# Substitutions in a nanobody against an Alba-like protein

The target is the DNA/RNA-binding protein Alba-like domain-containing protein from candidate division MSBL1.

Target sequence: MEEIRIGEKSKGEYISAVLWAFRNSHDSVVVAGLGTRISKSFDIVGEVVETLDNVEKKNSETFEKEGVPGIRITLSKREVEK

Starting nanobody, numbered sequentially along the chain: QVQLQESGGGLVQAGGSLRLTCALSERIDGNYIMGWFRQPPGKEREFVASLLWKYDATHYTDSVKGRFTISRDNAENTLYLQMNSLKTEDTAVYYCAAVRAKNFFDSEDFDYWGQGTQVTVSS

The predicted pose of the binder on its target:
Amino acid sequence: MEEIRIGEKSKGEYISAVLWAFRNSHDSVVVAGLGTRISKSFDIVGEVVETLDNVEKKNSETFEKEGVPGIRITLSKREVEK
Amino acid sequence: QVQLQESGGGLVQAGGSLRLTCALSERIDGNYIMGWFRQPPGKEREFVASLLWKYDATHYTDSVKGRFTISRDNAENTLYLQMNSLKTEDTAVYYCAAVRAKNFFDSEDFDYWGQGTQVTVSS
Repeated sequence: MEEIRIGEKSKGEYISAVLWAFRNSHDSVVVAGLGTRISKSFDIVGEVVETLDNVEKKNSETFEKEGVPGIRITLSKREVEK
Repeated sequence: QVQLQESGGGLVQAGGSLRLTCALSERIDGNYIMGWFRQPPGKEREFVASLLWKYDATHYTDSVKGRFTISRDNAENTLYLQMNSLKTEDTAVYYCAAVRAKNFFDSEDFDYWGQGTQVTVSS
């Protein structure tokens, strides 16, 4: 499972990283943001889901690192029709 | 349906530079991924660089990082590939390509392709 940790790069660069992770045969991608990056993480996930009809948010899990809250958002490819 | 036309190829000595241009026949919206691919002599076509048009966000194959720059001019509806520090291994036919972002990982091929432009790097 590929994990993309949100930092100072542009929103578009992270969106591109997610797209390429799915193209490289990953079935799931995690977008993770710590502290002030939580809102940016949700923004990126929202754009990915809106841009790609075949990717969905599976879940989100909170975590804490040294007292700082964070989020891990799991994206997955939609299943192929039966 | 968008048509793509490459130009700017040619013969150049190793260490030199070339700038490839890809003219798009119509304005695309913001939801395309543009790409440059190349086909070296006797080899399969391979990925070089891509640009997510809406965000001007780029991705490169490892062998060209730091030497090649993909860019766009939204007003001129044009994609570029600036190729610096060229090596003989960069000799290939270079293709401009486009795919709608929503189709990006469900297809092994891009939706639209140009005819290609030859780049030859001599020692």

All structures and outcomes here are computed predictions, and none has been checked by experiment.

## 1. Asp106→Glu

Asp106→Glu, in the nanobody's CDR3 loop, performs about as well in silico as the starting design. Asp106 hydrogen-bonds to target Asn54, whereas glutamate, one methylene longer, finds no lasting partner, which suggests that this bond contributes little. The starting design remains the template, the best design so far and the basis of the next variant.

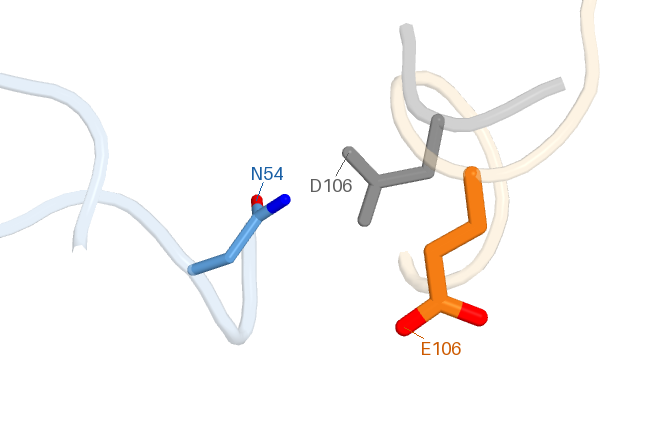
Asp106→Glu near target Asn54, with the old side chain gray, the new one orange and the target blue. These views use one predicted model apiece and draw its polar contacts as dashes; some don't hold up in repeat predictions, and the text doesn't count them.

## 2. Lys54→Arg, Phe104→Trp, Asp106→Asn

Combining Lys54→Arg in CDR2 with Phe104→Trp and Asp106→Asn in CDR3 leaves predicted performance level. Arg54 preserves the salt bridge to target Glu47. Trp104 still covers target Leu19, Trp20 and Arg23 and adds a hydrogen bond to the Leu19 backbone, while Asn106 loses the bond to target Asn54. These changes may be individually neutral or may cancel, and none is kept.

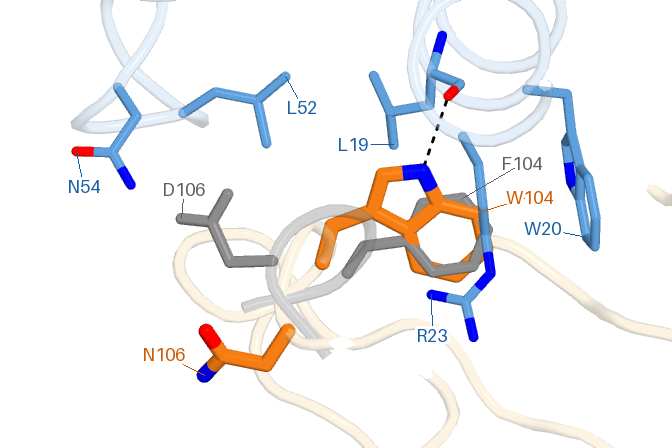
Phe104→Trp and Asp106→Asn with target Leu19, Trp20, Arg23 and Asn54.

## 3. Phe105→Ile

The CDR3 variant Phe105→Ile outperforms the template in silico by a wide margin. Isoleucine retains contact with target Phe22, Leu52, Asn54 and Lys77, gives up Arg23 and Val55, and reaches Leu19. Nanobody Tyr55 and Phe110 also gain packing. The compact, branched side chain probably fits this largely hydrophobic patch better than a ring does. This variant becomes the template.

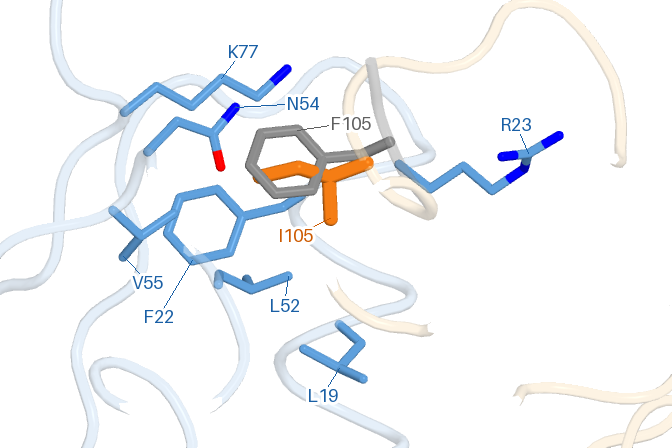
Phe105→Ile among target Leu19, Phe22, Leu52, Asn54 and Lys77.

## 4. Tyr55→Leu, His59→Asp, Ile105→Leu

With Tyr55→Leu and His59→Asp in CDR2, plus Ile105→Leu, the variant greatly underperforms in silico and is discarded. It cannot be placed reliably on the target, so its contacts are unknown. In the template, Tyr55 hydrogen-bonds to target Glu47 and His59 rests against target Trp20. Losing either ring could matter, but the three effects cannot be separated.

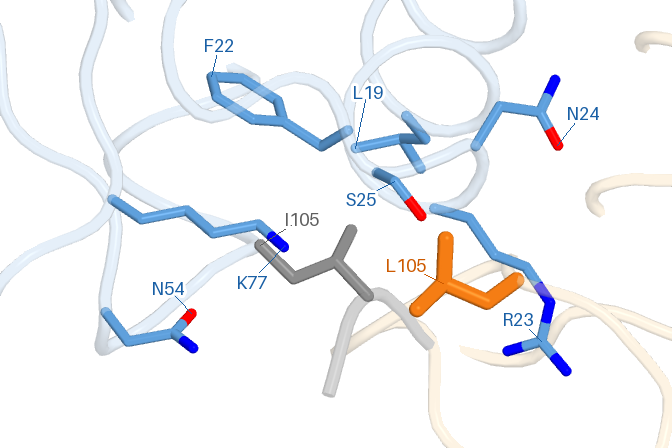
Ile105→Leu overlaid on the template's pose, near target Leu19, Phe22, Asn54 and Lys77.

## 5. Tyr55→Phe, Lys102→Arg, Ile105→Phe

Tyr55→Phe, together with Lys102→Arg and Ile105→Phe in CDR3, underperforms severely in silico. No dependable binding mode emerges. Phe55 lacks the hydroxyl that bonds to target Glu47, and Phe105 reverses an earlier gain, so both are plausible causes. Lys102 only skirts target residues 51 to 54 in the template, which is retained.

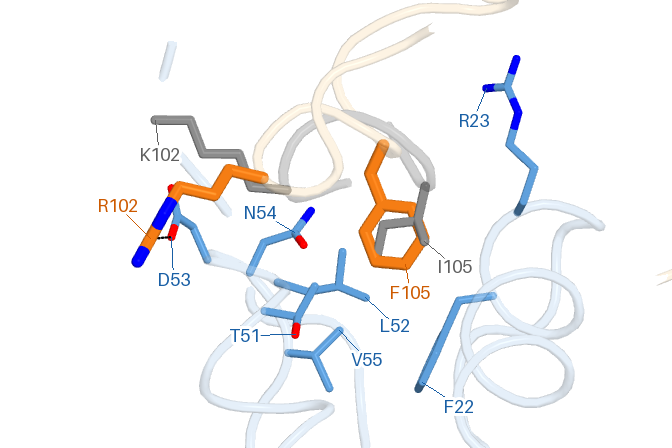
Ile105→Phe and Lys102→Arg with target Phe22, Arg23, Leu52, Asp53 and Asn54.

## 6. Ile33→Asn

Ile33→Asn in CDR1 underperforms heavily in silico and is dropped. Both side chains merely graze target Leu19, and although nanobody Phe110 loses its packing against target Arg23, the contacts do not explain so large an effect. Isoleucine may support the neighbouring binding loops in a way that a polar amide cannot.

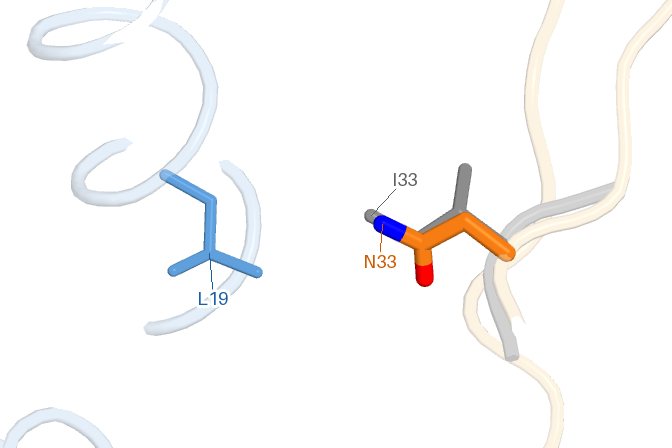
Ile33→Asn beside target Leu19.

## 7. Ala101→Met

With Ala101→Met in CDR3, the nanobody outperforms the template in silico. Alanine scarcely reaches target Thr51 and Leu52, whereas methionine packs against both and against Leu19, apparently filling a hydrophobic gap. Next door, nanobody Lys102 gains a salt bridge to target Asp53. The substitution is carried forward.

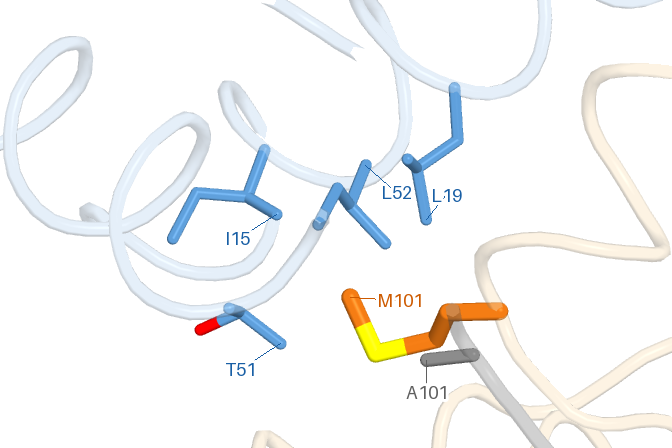
Ala101→Met with target Ile15, Leu19, Thr51 and Leu52.

## 8. His59→Ile

The His59→Ile variant underperforms in silico, so histidine stays. Either residue contacts target Trp20, leaving no lost interaction to account for the result. A flat imidazole ring may simply meet the indole better than a branched aliphatic group does.

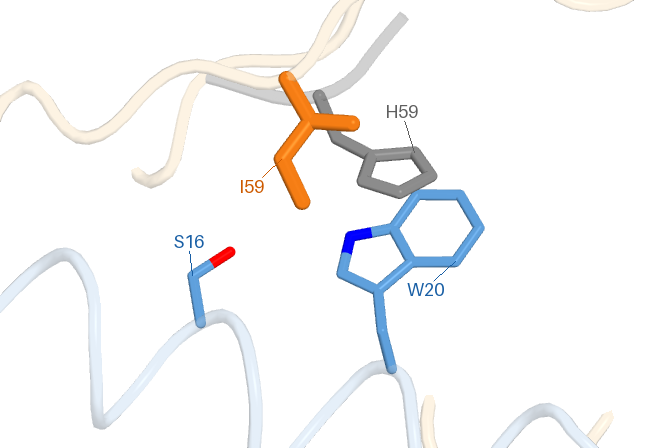
His59→Ile near target Ser16 and Trp20.

## 9. Lys102→Tyr

Lys102→Tyr roughly matches the template in silico and is not adopted. Tyrosine trades the salt bridge with target Asp53 for packing against Asp53 and Asn54, while the backbone hydrogen bond to Asn54 persists. The new packing may compensate, or the charge pair may be worth little.

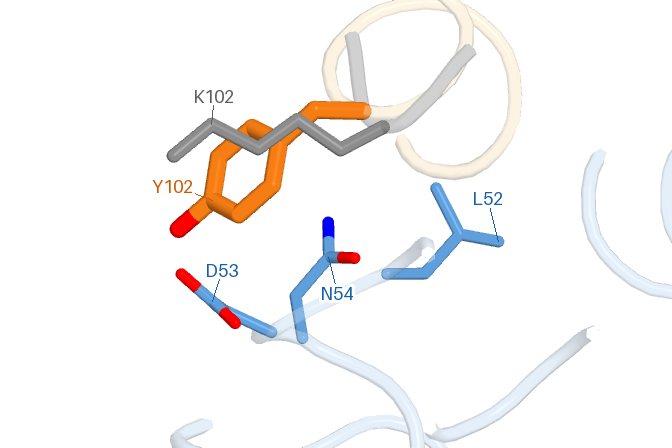
Lys102→Tyr beside target Leu52, Asp53 and Asn54.

## 10. Lys102→Arg, Glu108→Asp, Phe110→Trp

Three CDR3 substitutions, Lys102→Arg, Glu108→Asp and Phe110→Trp, together outperform the template in silico. Arg102 keeps lysine's interactions and adds packing against target Asn54. Asp108 gains a backbone hydrogen bond to target Arg23, which Trp110, like the phenylalanine before it, only brushes. No single substitution can take the credit, and all three enter the template.

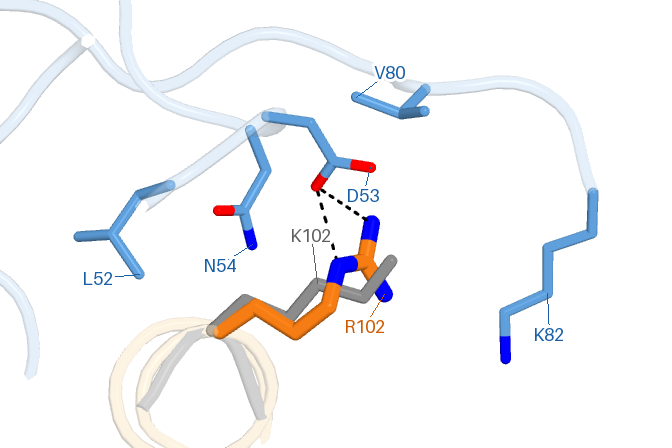
Lys102→Arg with target Leu52, Asp53, Asn54 and Val80.

## 11. Tyr55→Asn

Tyr55→Asn underperforms sharply in silico, and the predicted complex becomes too uncertain to interpret. Tyrosine lies against target Gly12 and Ile15 on one helix and hydrogen-bonds to Glu47 on another. Asparagine can form hydrogen bonds too, but is probably too short to span both helices. Tyr55 is retained.

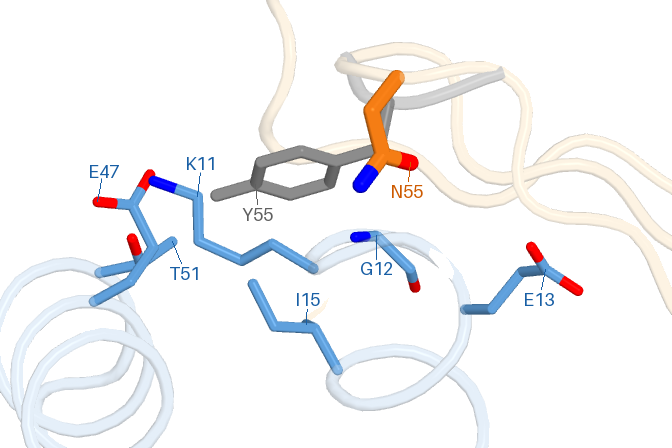
Tyr55→Asn overlaid on the template's pose, near target Gly12, Ile15 and Glu47.

## 12. Tyr55→Leu, Asp106→Asn, Ser107→Met

A variant carrying Tyr55→Leu, Asp106→Asn and Ser107→Met greatly underperforms in silico and is set aside. Leu55 touches target Gly12 but loses Ile15 and Glu47. In CDR3, Asn106 gives up the bond to target Asn54, while Met107 keeps a backbone bond to target Arg23. Position 55 is the likeliest cause, given variant 11, though it is not isolated here.

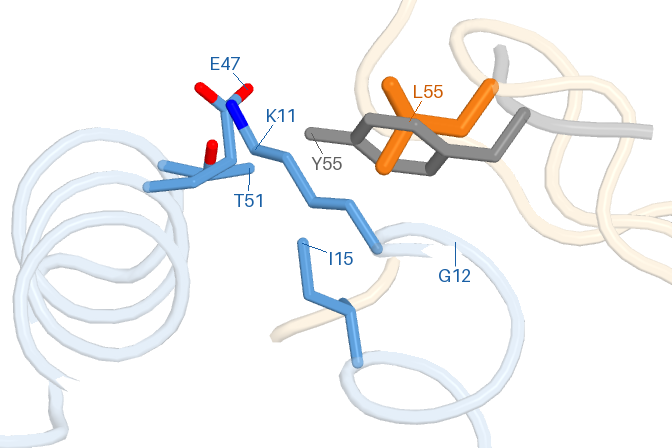
Tyr55→Leu with target Gly12, Ile15 and Glu47.

## 13. Met101→Leu, Ser107→Asp

Pairing Met101→Leu with Ser107→Asp gives a variant that outperforms the template in silico and replaces it. Leu101 holds target Leu19 and Leu52 but releases Thr51. Asp107 forms a salt bridge with target Arg23, where serine offered a backbone hydrogen bond. The charge pair is a reasonable explanation, although leucine may also contribute.

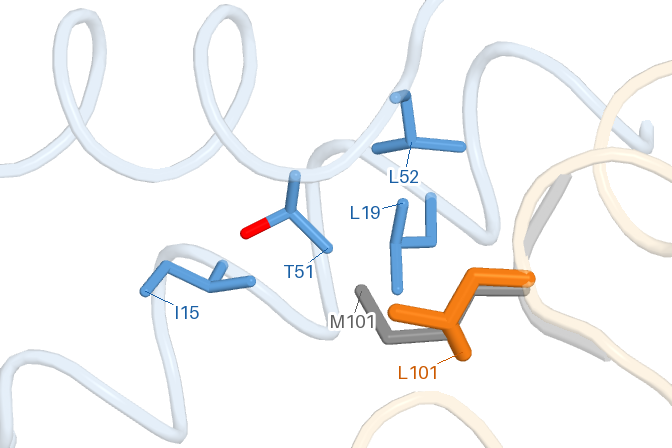
Met101→Leu among target Ile15, Leu19, Thr51 and Leu52.

## 14. Phe104→Val

In silico, Phe104→Val underperforms by a large margin and yields no trustworthy placement on the target. The template's phenylalanine spreads across target Leu19, Trp20 and Arg23 on one helix face. Valine is presumably too small to cover that surface, and Phe104 stays.

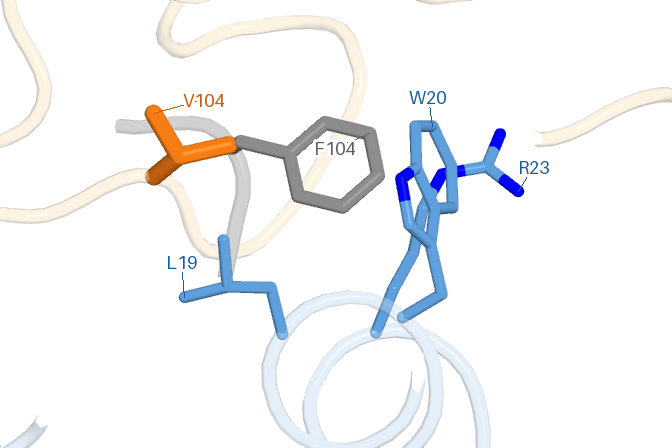
Phe104→Val with target Leu19, Trp20 and Arg23.

## 15. Ile105→Phe, Asp107→Ser

Restoring two starting residues through Ile105→Phe and Asp107→Ser produces a variant that underperforms in silico. Phe105 gains target Val55 but loses Leu52 and a backbone bond to Lys77. Ser107 surrenders the salt bridge to target Arg23, although nanobody Asp108 forms one instead, perhaps softening the loss. Neither reversion is kept.

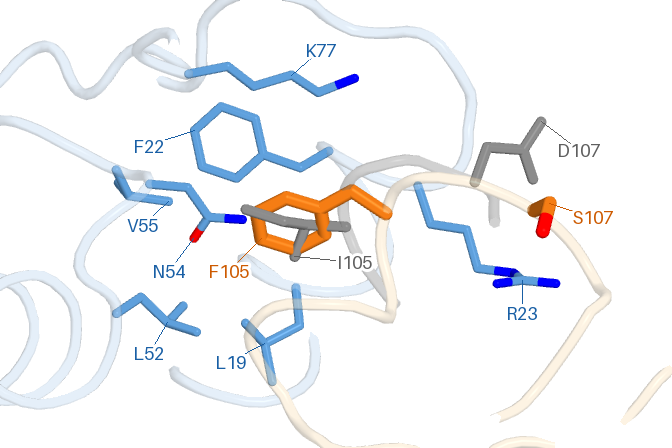
Ile105→Phe and Asp107→Ser near target Phe22, Arg23, Leu52, Val55 and Lys77.

## 16. Arg102→Gln

Arg102→Gln is on a par with the template in silico. Glutamine loses the salt bridge to target Asp53, but packs against Asn54 and keeps the backbone bond to it. As in variant 9, positive charge appears dispensable here. The template keeps arginine.

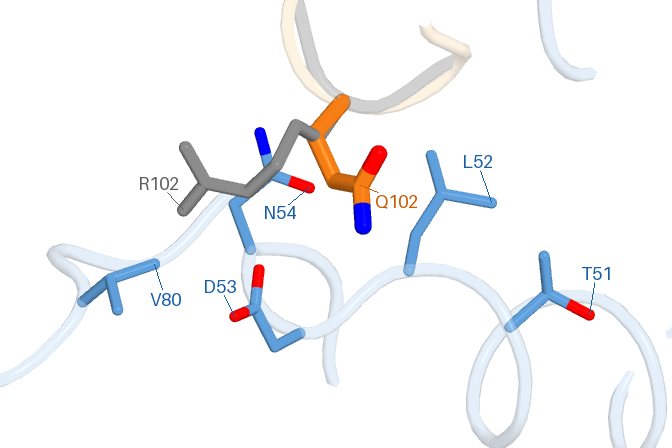
Arg102→Gln beside target Asp53 and Asn54.

## 17. Leu52→Phe

Leu52→Phe in the nanobody's CDR2 makes no appreciable difference in silico. The ring adds target Ile15 to the existing contacts with Ser16 and Leu19, but nanobody Leu101 and Ile105 both lose contact with the target's own Leu52. Gain and loss may offset each other, and the template stands.

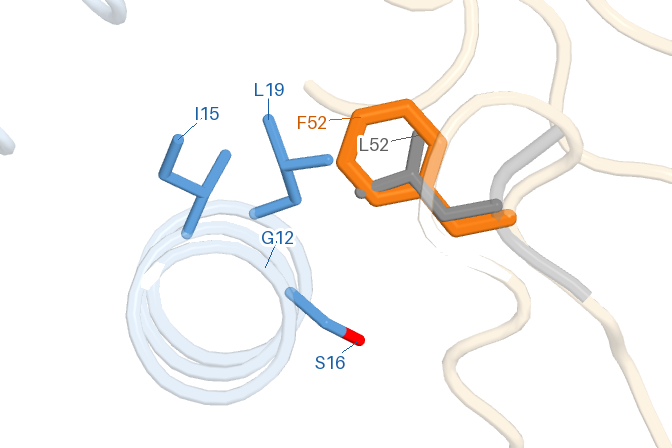
Nanobody Leu52→Phe with target Gly12, Ile15, Ser16 and Leu19.

## 18. Leu101→Phe

The Leu101→Phe variant strongly underperforms in silico and is rejected. Phenylalanine contacts target Leu19 and Leu52 just as leucine does, but nanobody Ile105 loses its hold on that Leu52. This small change hardly explains the result, though a rigid ring may crowd a patch that the two side chains share.

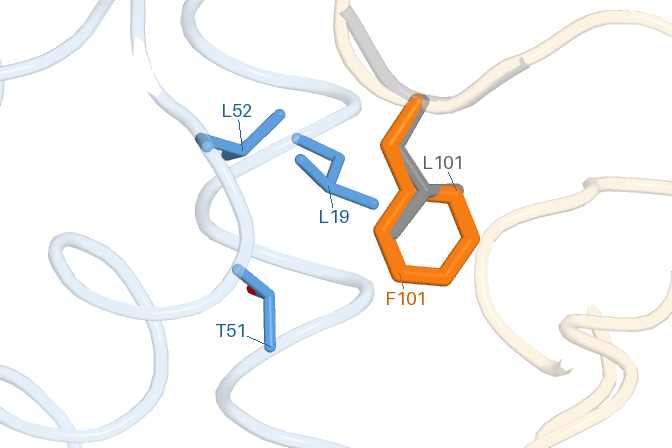
Leu101→Phe near target Leu19, Thr51 and Leu52.

## What this target wants from a binder

The best design is variant 13, which far outperforms the starting nanobody in silico and has a confidently predicted interface. It carries Ala101→Leu, Lys102→Arg, Phe105→Ile, Ser107→Asp, Glu108→Asp and Phe110→Trp.

Final sequence: QVQLQESGGGLVQAGGSLRLTCALSERIDGNYIMGWFRQPPGKEREFVASLLWKYDATHYTDSVKGRFTISRDNAENTLYLQMNSLKTEDTAVYYCAAVRLRNFIDDDDWDYWGQGTQVTVSS

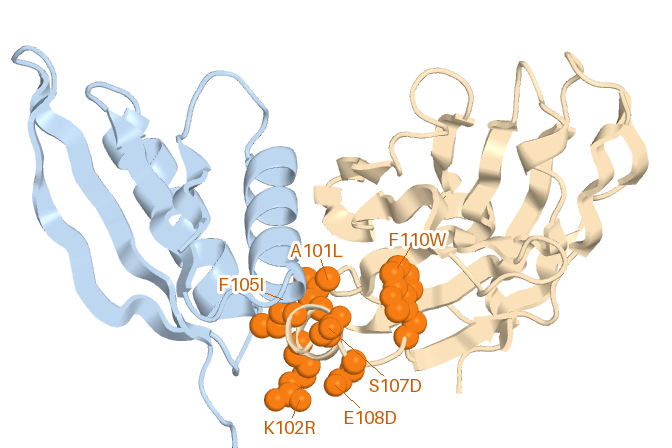
The final complex, with the target pale blue, the nanobody pale orange and side chains that differ from the start as orange spheres.

The predictions favor medium-sized aliphatic side chains against target Leu19 and Leu52: leucine or methionine at nanobody position 101, and isoleucine at 105. Along the target helices they favor rings, with Tyr55 reaching target Glu47, His59 against target Trp20, and phenylalanine or possibly tryptophan at 104. Aspartates at 107 and 108 appear to suit target Arg23, although each was introduced alongside other substitutions.

Nanobody positions 52, 102 and 106 tolerate the single substitutions tried. The predictions argue against phenylalanine at 101 or 105, smaller residues at 55 or 104, isoleucine at 59 and asparagine at 33.